How can a small helical binder cover a surface where greasy side chains lie among charged ones? Burying nonpolar groups is favorable, but a charge taken out of water generally needs a partner. The target here is an EIIA 2 protein of the phosphoenolpyruvate-dependent sugar phosphotransferase system from Fusobacteriaceae.

Target sequence: MINIIDNKSVSKNEILKIMVSNMVENSDLISDKDIFYKEVLERENVGTTGIGMGVAIPHARTEVVKDIVVSVALLKRPVNFDSLDGEKVKIVILVGAPKGESKKYLELLSSLAKIFRDKKIRESILESTTTECLIEAIAEIG

Starting minibinder, 65 residues: QFDVDELMSRGSAAVFRGGSPEARRIERLLDEGLRRARTDAELEAYMRRHAAELARLIRRVRAAQ

Computed backbone of the complex, before any changes:
């Protein structure tokens, strides 16, 4: 689930709502969209998932998610996530996970942070102008 | 009170920005927990056991920013 969002809005909550909707429409792994969206917002409100350098990793563990699901979005317009370095976000990695897989889930979150630490990876993603280019940039990570 | 997910997220964010000795120590602690823990319960116990040290290191990395 990889896409470019041509966002008119610079609202964090609106972007998260769009990404949750896209994830639910493209996967059978989420049984309740509204509950998942609420859980993502509740996690974000505890403390920002904007980790710096234009990257955010919003996430939630909740019973409405059957297995780990990941979406990557490139935003055309930067959005304020109150990131730790004060930078606005253009790369959003949304993660959903079931309640019972803490190790697998935490390994994924750790790995994503390490992967997106690489400036070359972020630049390849940011330079993508089509969904196909973005998919190729993501595929070369691994 | 204790939130494994929040601590992991904060630790990963601190490691993302760092090259400092504190950031490297955070990374080593997180990697060790993920490698050694065989169950979710063991991982939670590990994170709880190291929570105070991780929180202290994270604050130092953030303050140096």
């Amino acid at each position: 689930m990889i896409n470019i969002i041509d966002n008119k809005s610079v609202s964090k909550n609106e972007i998260l709502k769009i990404m949750v909707s896209n994830m639910v429409e493209n996967s059978d792994l989420i049984s309740d969209k509204d509950i998942f969206y609420k859980e993502v917002l509740e996690r974000e409100n505890v403390g920002t998932t904007g980790i710096g350098m234009g990257v955010a990793i919003p996430h939630a563990r909740t019973e409405v998610v059957k297995d780990i699901v990941v979406s990557v979005a490139l935003l055309k317009r930067p959005v304020n996530f109150d990131s730790l370095d004060g930078e606005k976000v253009k790369i959003v990695i949304l993660v959903g996970a079931p309640k019972g897989e803490s190790k697998k889930y935490l390994e994924l979150l750790s790995s994503l942070a390490k992967i997106f630490r690489d400036k070359k990876i972020r630049e390849s993603i940011l330079e993508s102008t089509t969904t196909e280019c973005l998919i190729e940039a993501i595929a070369e990570i691994g | 009170q204790f939130d494994v997910d929040e601590l992991m997220s904060r630790g990963s964010a601190a490691v993302f920005r760092g090259g400092s000795p504190e950031a490297r120590r955070i990374e080593r602690l997180l990697d060790e927990g993920l490698r050694r823990a065989r169950t979710d319960a063991e991982l939670e116990a590990y994170m709880r056991r190291h929570a105070a040290e991780l929180a202290r290191l994270i604050r130092r990395v953030r303050a140096a920013q």

All structures and binding outcomes here are computed, not measured. Each step mutates the parent sequence, meaning the best binder so far.

Step 1. Is S9F likely to strengthen binding?

Prediction: Yes, by a large margin. In the binder's first helix, Ser9 hydrogen-bonds to target Arg43. Phe9 instead rests against target Thr49, Ile51 and His59, probably burying surface that serine cannot cover. S9F enters the parent sequence.

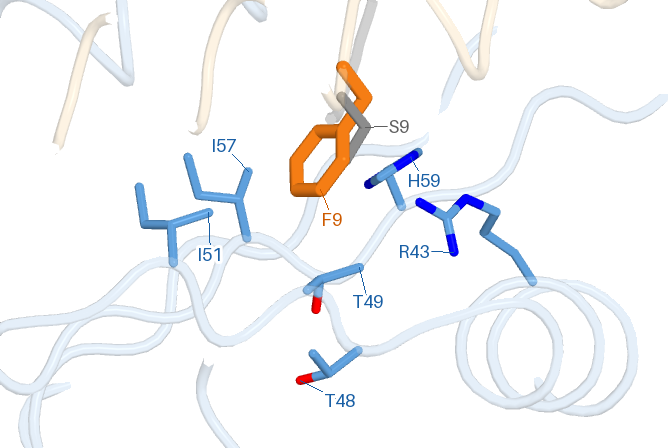
S9F, with the old side chain gray, the new one orange, and target residues including Arg43, Thr49, Ile51 and His59 blue. In every panel, a dashed line is a polar contact in that particular model; the text counts only contacts that most of the models share.

Step 2. Does the E6D, R17K, R62K variant gain or lose affinity?

Prediction: It loses affinity. The shorter Asp6 gives up Glu6's salt bridge to target Arg43. Binder positions 17 and 62 have marginal contact at most, before or after. The lost bridge may matter, but the mutations are not tested separately.

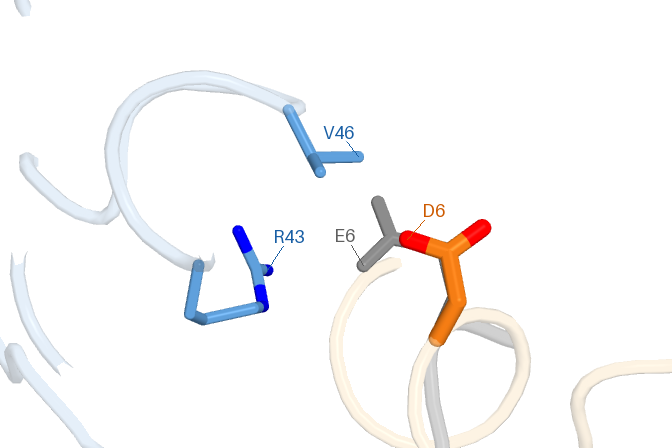
E6D beside target Arg43 and Val46.

Step 3. Is R38E worth synthesizing for tighter binding?

Prediction: Probably not; binding looks unchanged. Arg38, in a binder loop, has no lasting target contact, and Glu38 only grazes target Lys103, which may explain why reversing the charge matters little. The parent sequence keeps Arg38.

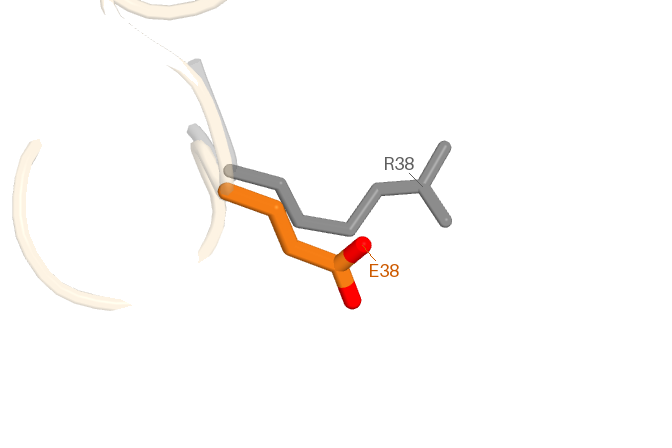
R38E, with no target residue near enough to draw.

Step 4. Does E27S make the binder bind better?

Prediction: No, it binds worse. Glu27, in the binder's second helix, lies against target Lys114 and forms a salt bridge with target Arg117. Serine, short and neutral, loses the bridge and scarcely reaches the lysine.

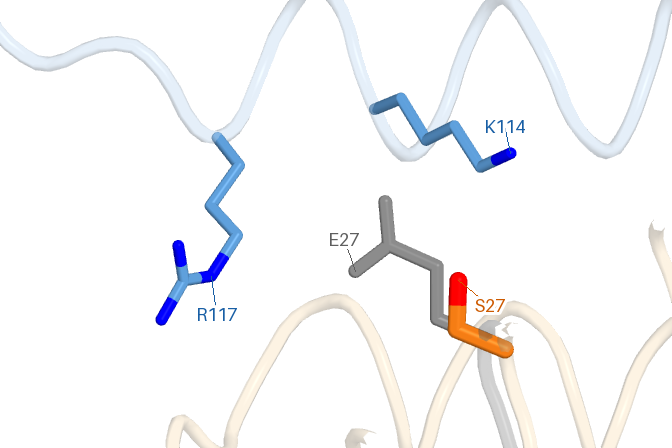
E27S beside target Lys114 and Arg117.

Step 5. Does E27W enhance binding?

Prediction: No, it greatly reduces binding. Trp27 keeps contact with target Lys114 but has no charge to pair with Arg117. Bulk appears to be no substitute for a carboxylate here.

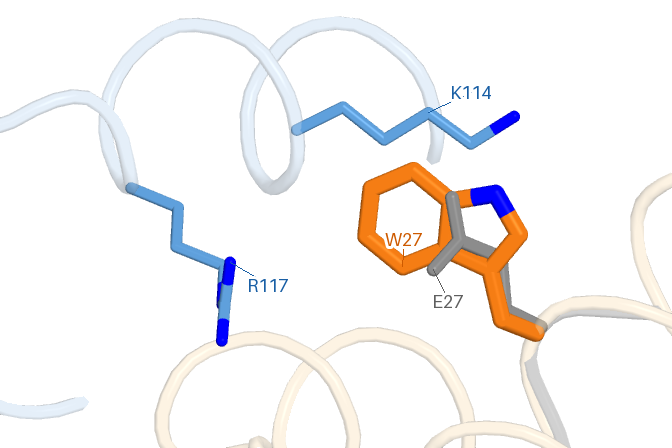
E27W with target Lys114 and Arg117.

Step 6. Would F9V strengthen the binder's grip?

Prediction: No, it weakens the grip sharply. Val9 only brushes target Thr49, Ile51 and His59, and binder Asp5 loses its salt bridge to target Arg61. Being nonpolar seems insufficient without the ring's reach.

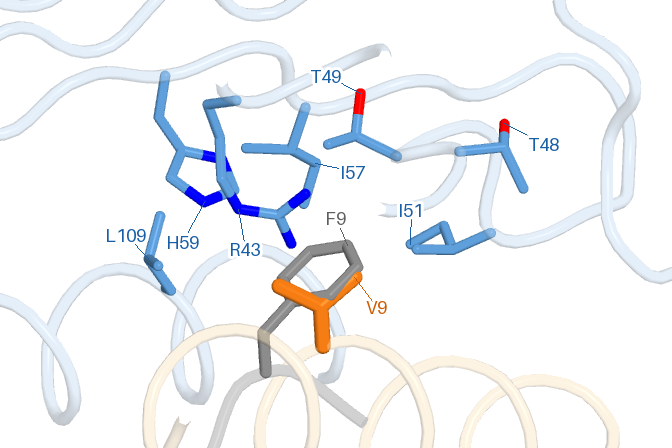
F9V near target Thr49, Ile51 and His59.

Step 7. Is E6W likely to strengthen binding?

Prediction: No, it probably weakens it. Trp6 trades the salt bridge with target Arg43 for contact with target Val46. As in step 2, the result suggests that this parent sequence benefits from the charge pair.

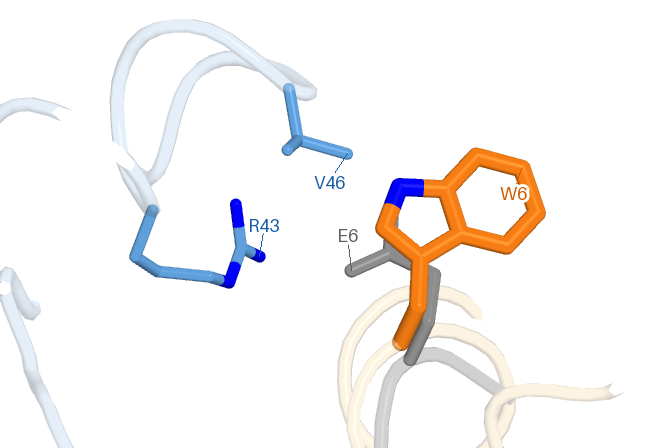
E6W with target Arg43 and Val46.

Step 8. Does the D40L variant gain or lose affinity?

Prediction: It gains a great deal. Asp40, in the binder's third helix, hydrogen-bonds to the backbone of target Glu101, Ser102 and Lys103. Leu40 bonds to Glu101 backbone to backbone and reaches target Leu106. Binder Val4 also meets that leucine, and binder Ala37 gains a backbone hydrogen bond to Lys103. These gains may outweigh the losses, which include binder Glu6's salt bridge. D40L joins S9F in the parent sequence.

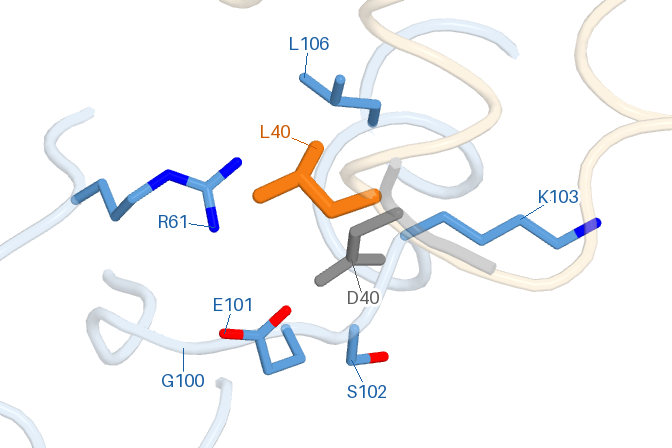
D40L among target Glu101, Ser102, Lys103 and Leu106.

Step 9. Is F16M worth synthesizing for tighter binding?

Prediction: No, it probably binds worse. Phe16, in the binder's first helix, nestles among target Ile51, Gly52, Met53, Val55, Ala113, Phe116 and Arg117. Met16 loses only Gly52, but a flexible chain plausibly fills this pocket less well than a flat ring.

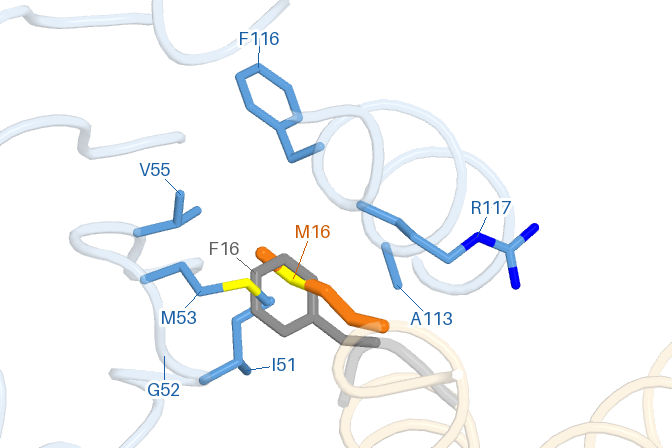
F16M among target Ile51, Gly52, Met53, Phe116 and Arg117.

Step 10. Does D5E make the binder bind better?

Prediction: No, it binds far worse. Asp5, in the binder's first helix, pairs with target Arg61, whereas Glu5 hydrogen-bonds to target Tyr105 instead. Binder Leu40 also loses target Glu101 and Leu106. An extra methylene apparently misplaces the charge.

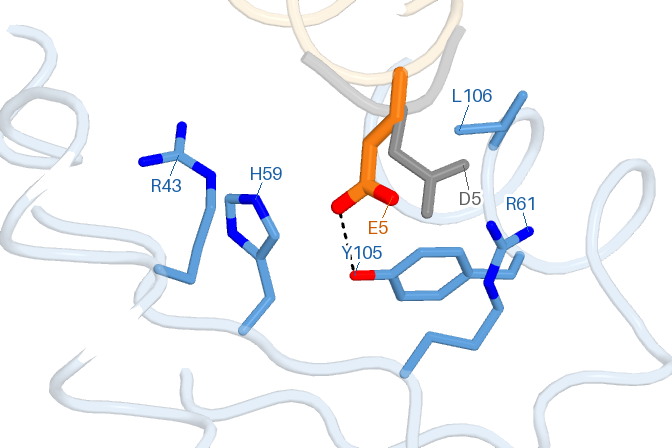
D5E near target Arg61, Tyr105 and Leu106.

Step 11. Does M8L enhance binding?

Prediction: No, it reduces binding markedly. Either side chain touches target Leu106 from the binder's first helix. Binder Leu40 loses contact with that leucine, but other contacts form, so the size of the drop is unexplained.

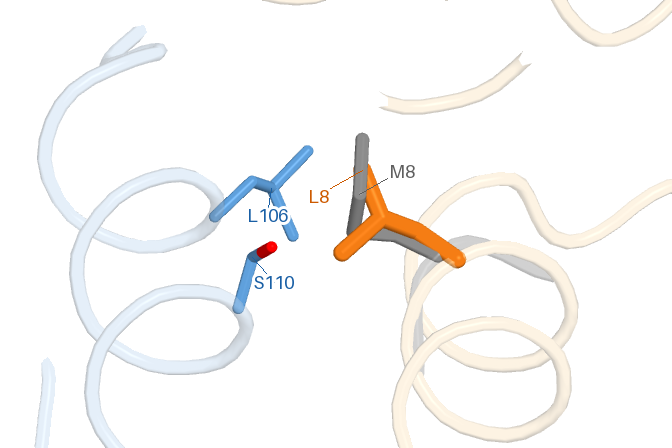
M8L beside target Leu106 and Ser110.

Step 12. Would D31N strengthen the grip?

Prediction: No, it weakens it greatly. In the binder's second helix, Asp31's salt bridge to target Lys114 becomes a hydrogen bond from Asn31. The similar shapes point to charge as the cause, though binder Leu40 again parts from target Leu106.

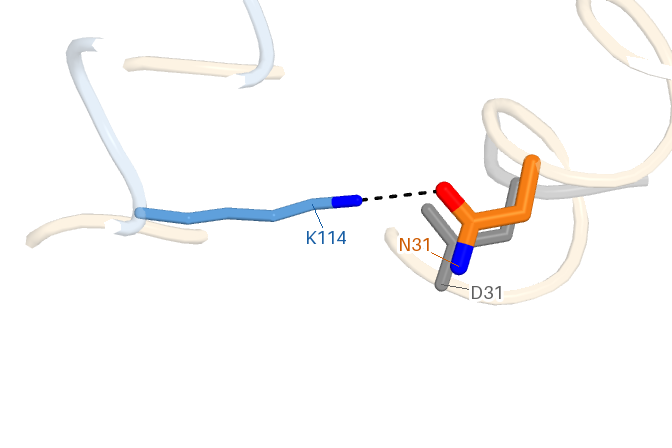
D31N beside target Lys114.

Step 13. Is D5F likely to strengthen binding?

Prediction: No, it probably weakens it severely. The bridge to target Arg61 disappears and the binder docks differently, with Phe5 against target Ile57, His59, Val95, Tyr105, Leu109 and Leu112. A well-surrounded side chain need not mean a better interface overall.

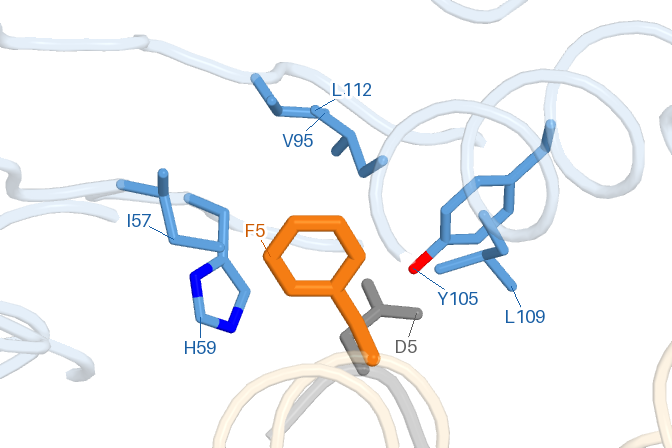
D5F, with the old binder laid onto the new pose, near target Ile57, His59, Tyr105 and Leu109.

Step 14. Does the E27R variant gain or lose affinity?

Prediction: It loses affinity. Arg27 gives up the bridge to target Arg117 and holds no stable contact, perhaps repelled by that arginine and target Lys114. Every replacement tried here removes the negative charge, the likely common cause.

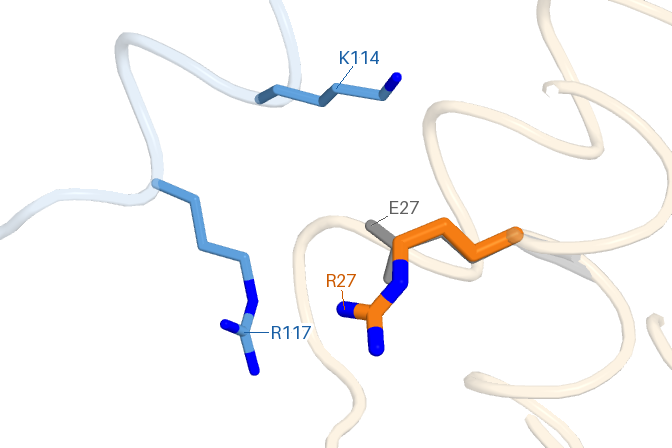
E27R near target Lys114 and Arg117.

Step 15. Is L40V worth synthesizing for tighter binding?

Prediction: No, it probably binds much worse. Val40 keeps the backbone bond to target Glu101 and touches Ser102 and Lys103, but loses Leu106. It seems to offer neither leucine's reach nor aspartate's side-chain hydrogen bonding.

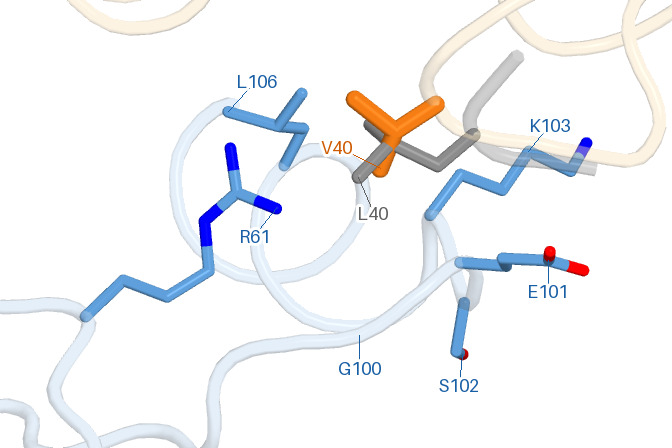
L40V among target Glu101, Ser102, Lys103 and Leu106.

Step 16. Do M8V, S12I and L40D together make the binder bind better?

Prediction: Yes, binding goes up. Val8 retains contact with target Leu106. Further along the first helix, Ile12 settles against target Leu109 and Ser110, which Ser12 only skims. The restored Asp40 leaves Leu106 and hydrogen-bonds to target Ser102 and the Lys103 backbone. Better filling at position 12 is plausible, but no mutation can be credited alone. All three enter the parent sequence, undoing D40L.

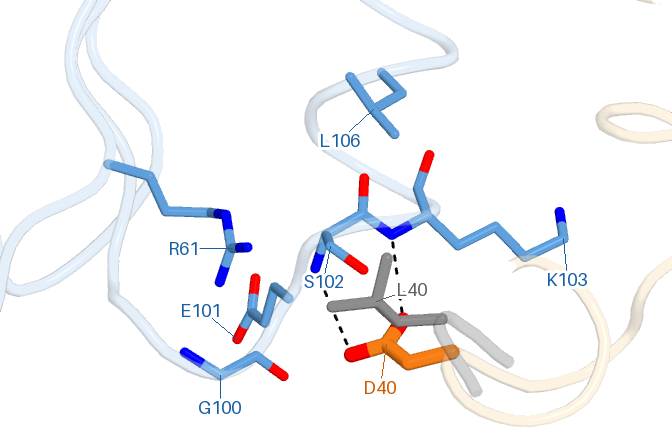
L40D with target Glu101, Ser102, Lys103 and Leu106.

Step 17. Does the F9L, I12T, R62K variant enhance binding?

Prediction: No, it reduces binding steeply. Leu9 keeps target Thr49 and Ile51 but loses His59. Thr12 meets target Ala113 in place of Leu109 and Ser110, and Lys62 loses a faint contact with target Leu84. Losing the ring fits step 6, though the effects cannot be separated.

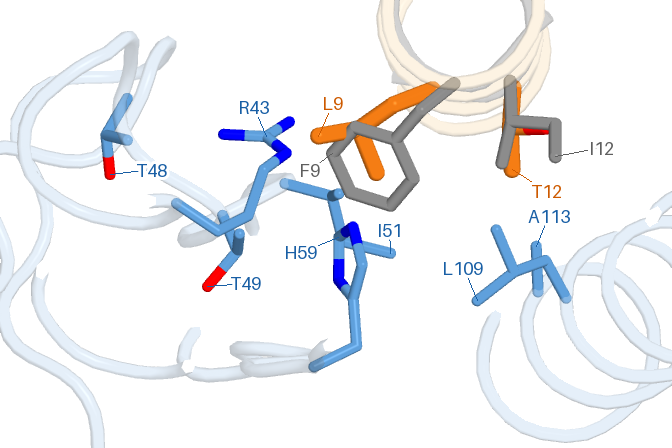
F9L and I12T near target Thr49, Ile51, His59, Leu109 and Ala113.

The best design comes from step 16. It differs from the start by M8V, S9F and S12I, and is predicted to bind far better, with a confidently modelled interface.

Final sequence: QFDVDELVFRGIAAVFRGGSPEARRIERLLDEGLRRARTDAELEAYMRRHAAELARLIRRVRAAQ

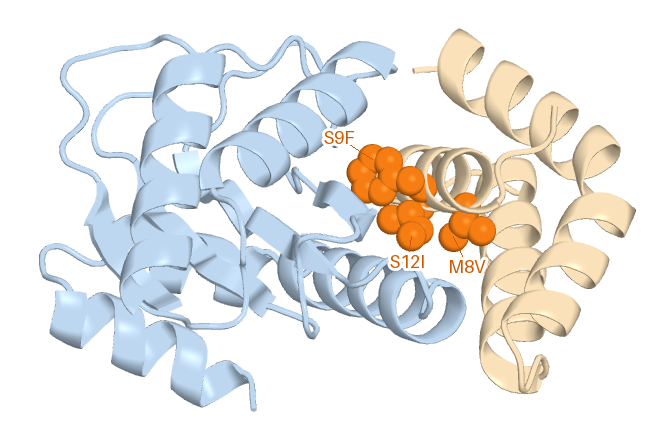
The final complex, with the target pale blue, the binder pale orange, and the M8V, S9F and S12I side chains as orange spheres.

What does this target want from a binder? The predictions favor a nonpolar face on the binder's first helix, with aromatic rings at position 9, against target Thr49, Ile51 and His59, and at 16, in the pocket around target Met53 and Phe116. Binder Val8 and Ile12 extend that face toward target Leu106 and Leu109, though they are supported only together with Asp40.

Around this face, the predictions favor binder acids placed against target bases: Asp5 with Arg61, Glu27 with Arg117, and Asp31 with Lys114. Depending on the rest of the binder, position 40 can use aspartate to bond with the target's backbone or leucine to reach its Leu106, while valine fares poorly. The predictions argue against replacing the rings with aliphatic side chains, removing the paired charges, or assuming that conservative mutations such as D5E, M8L and D31N are harmless.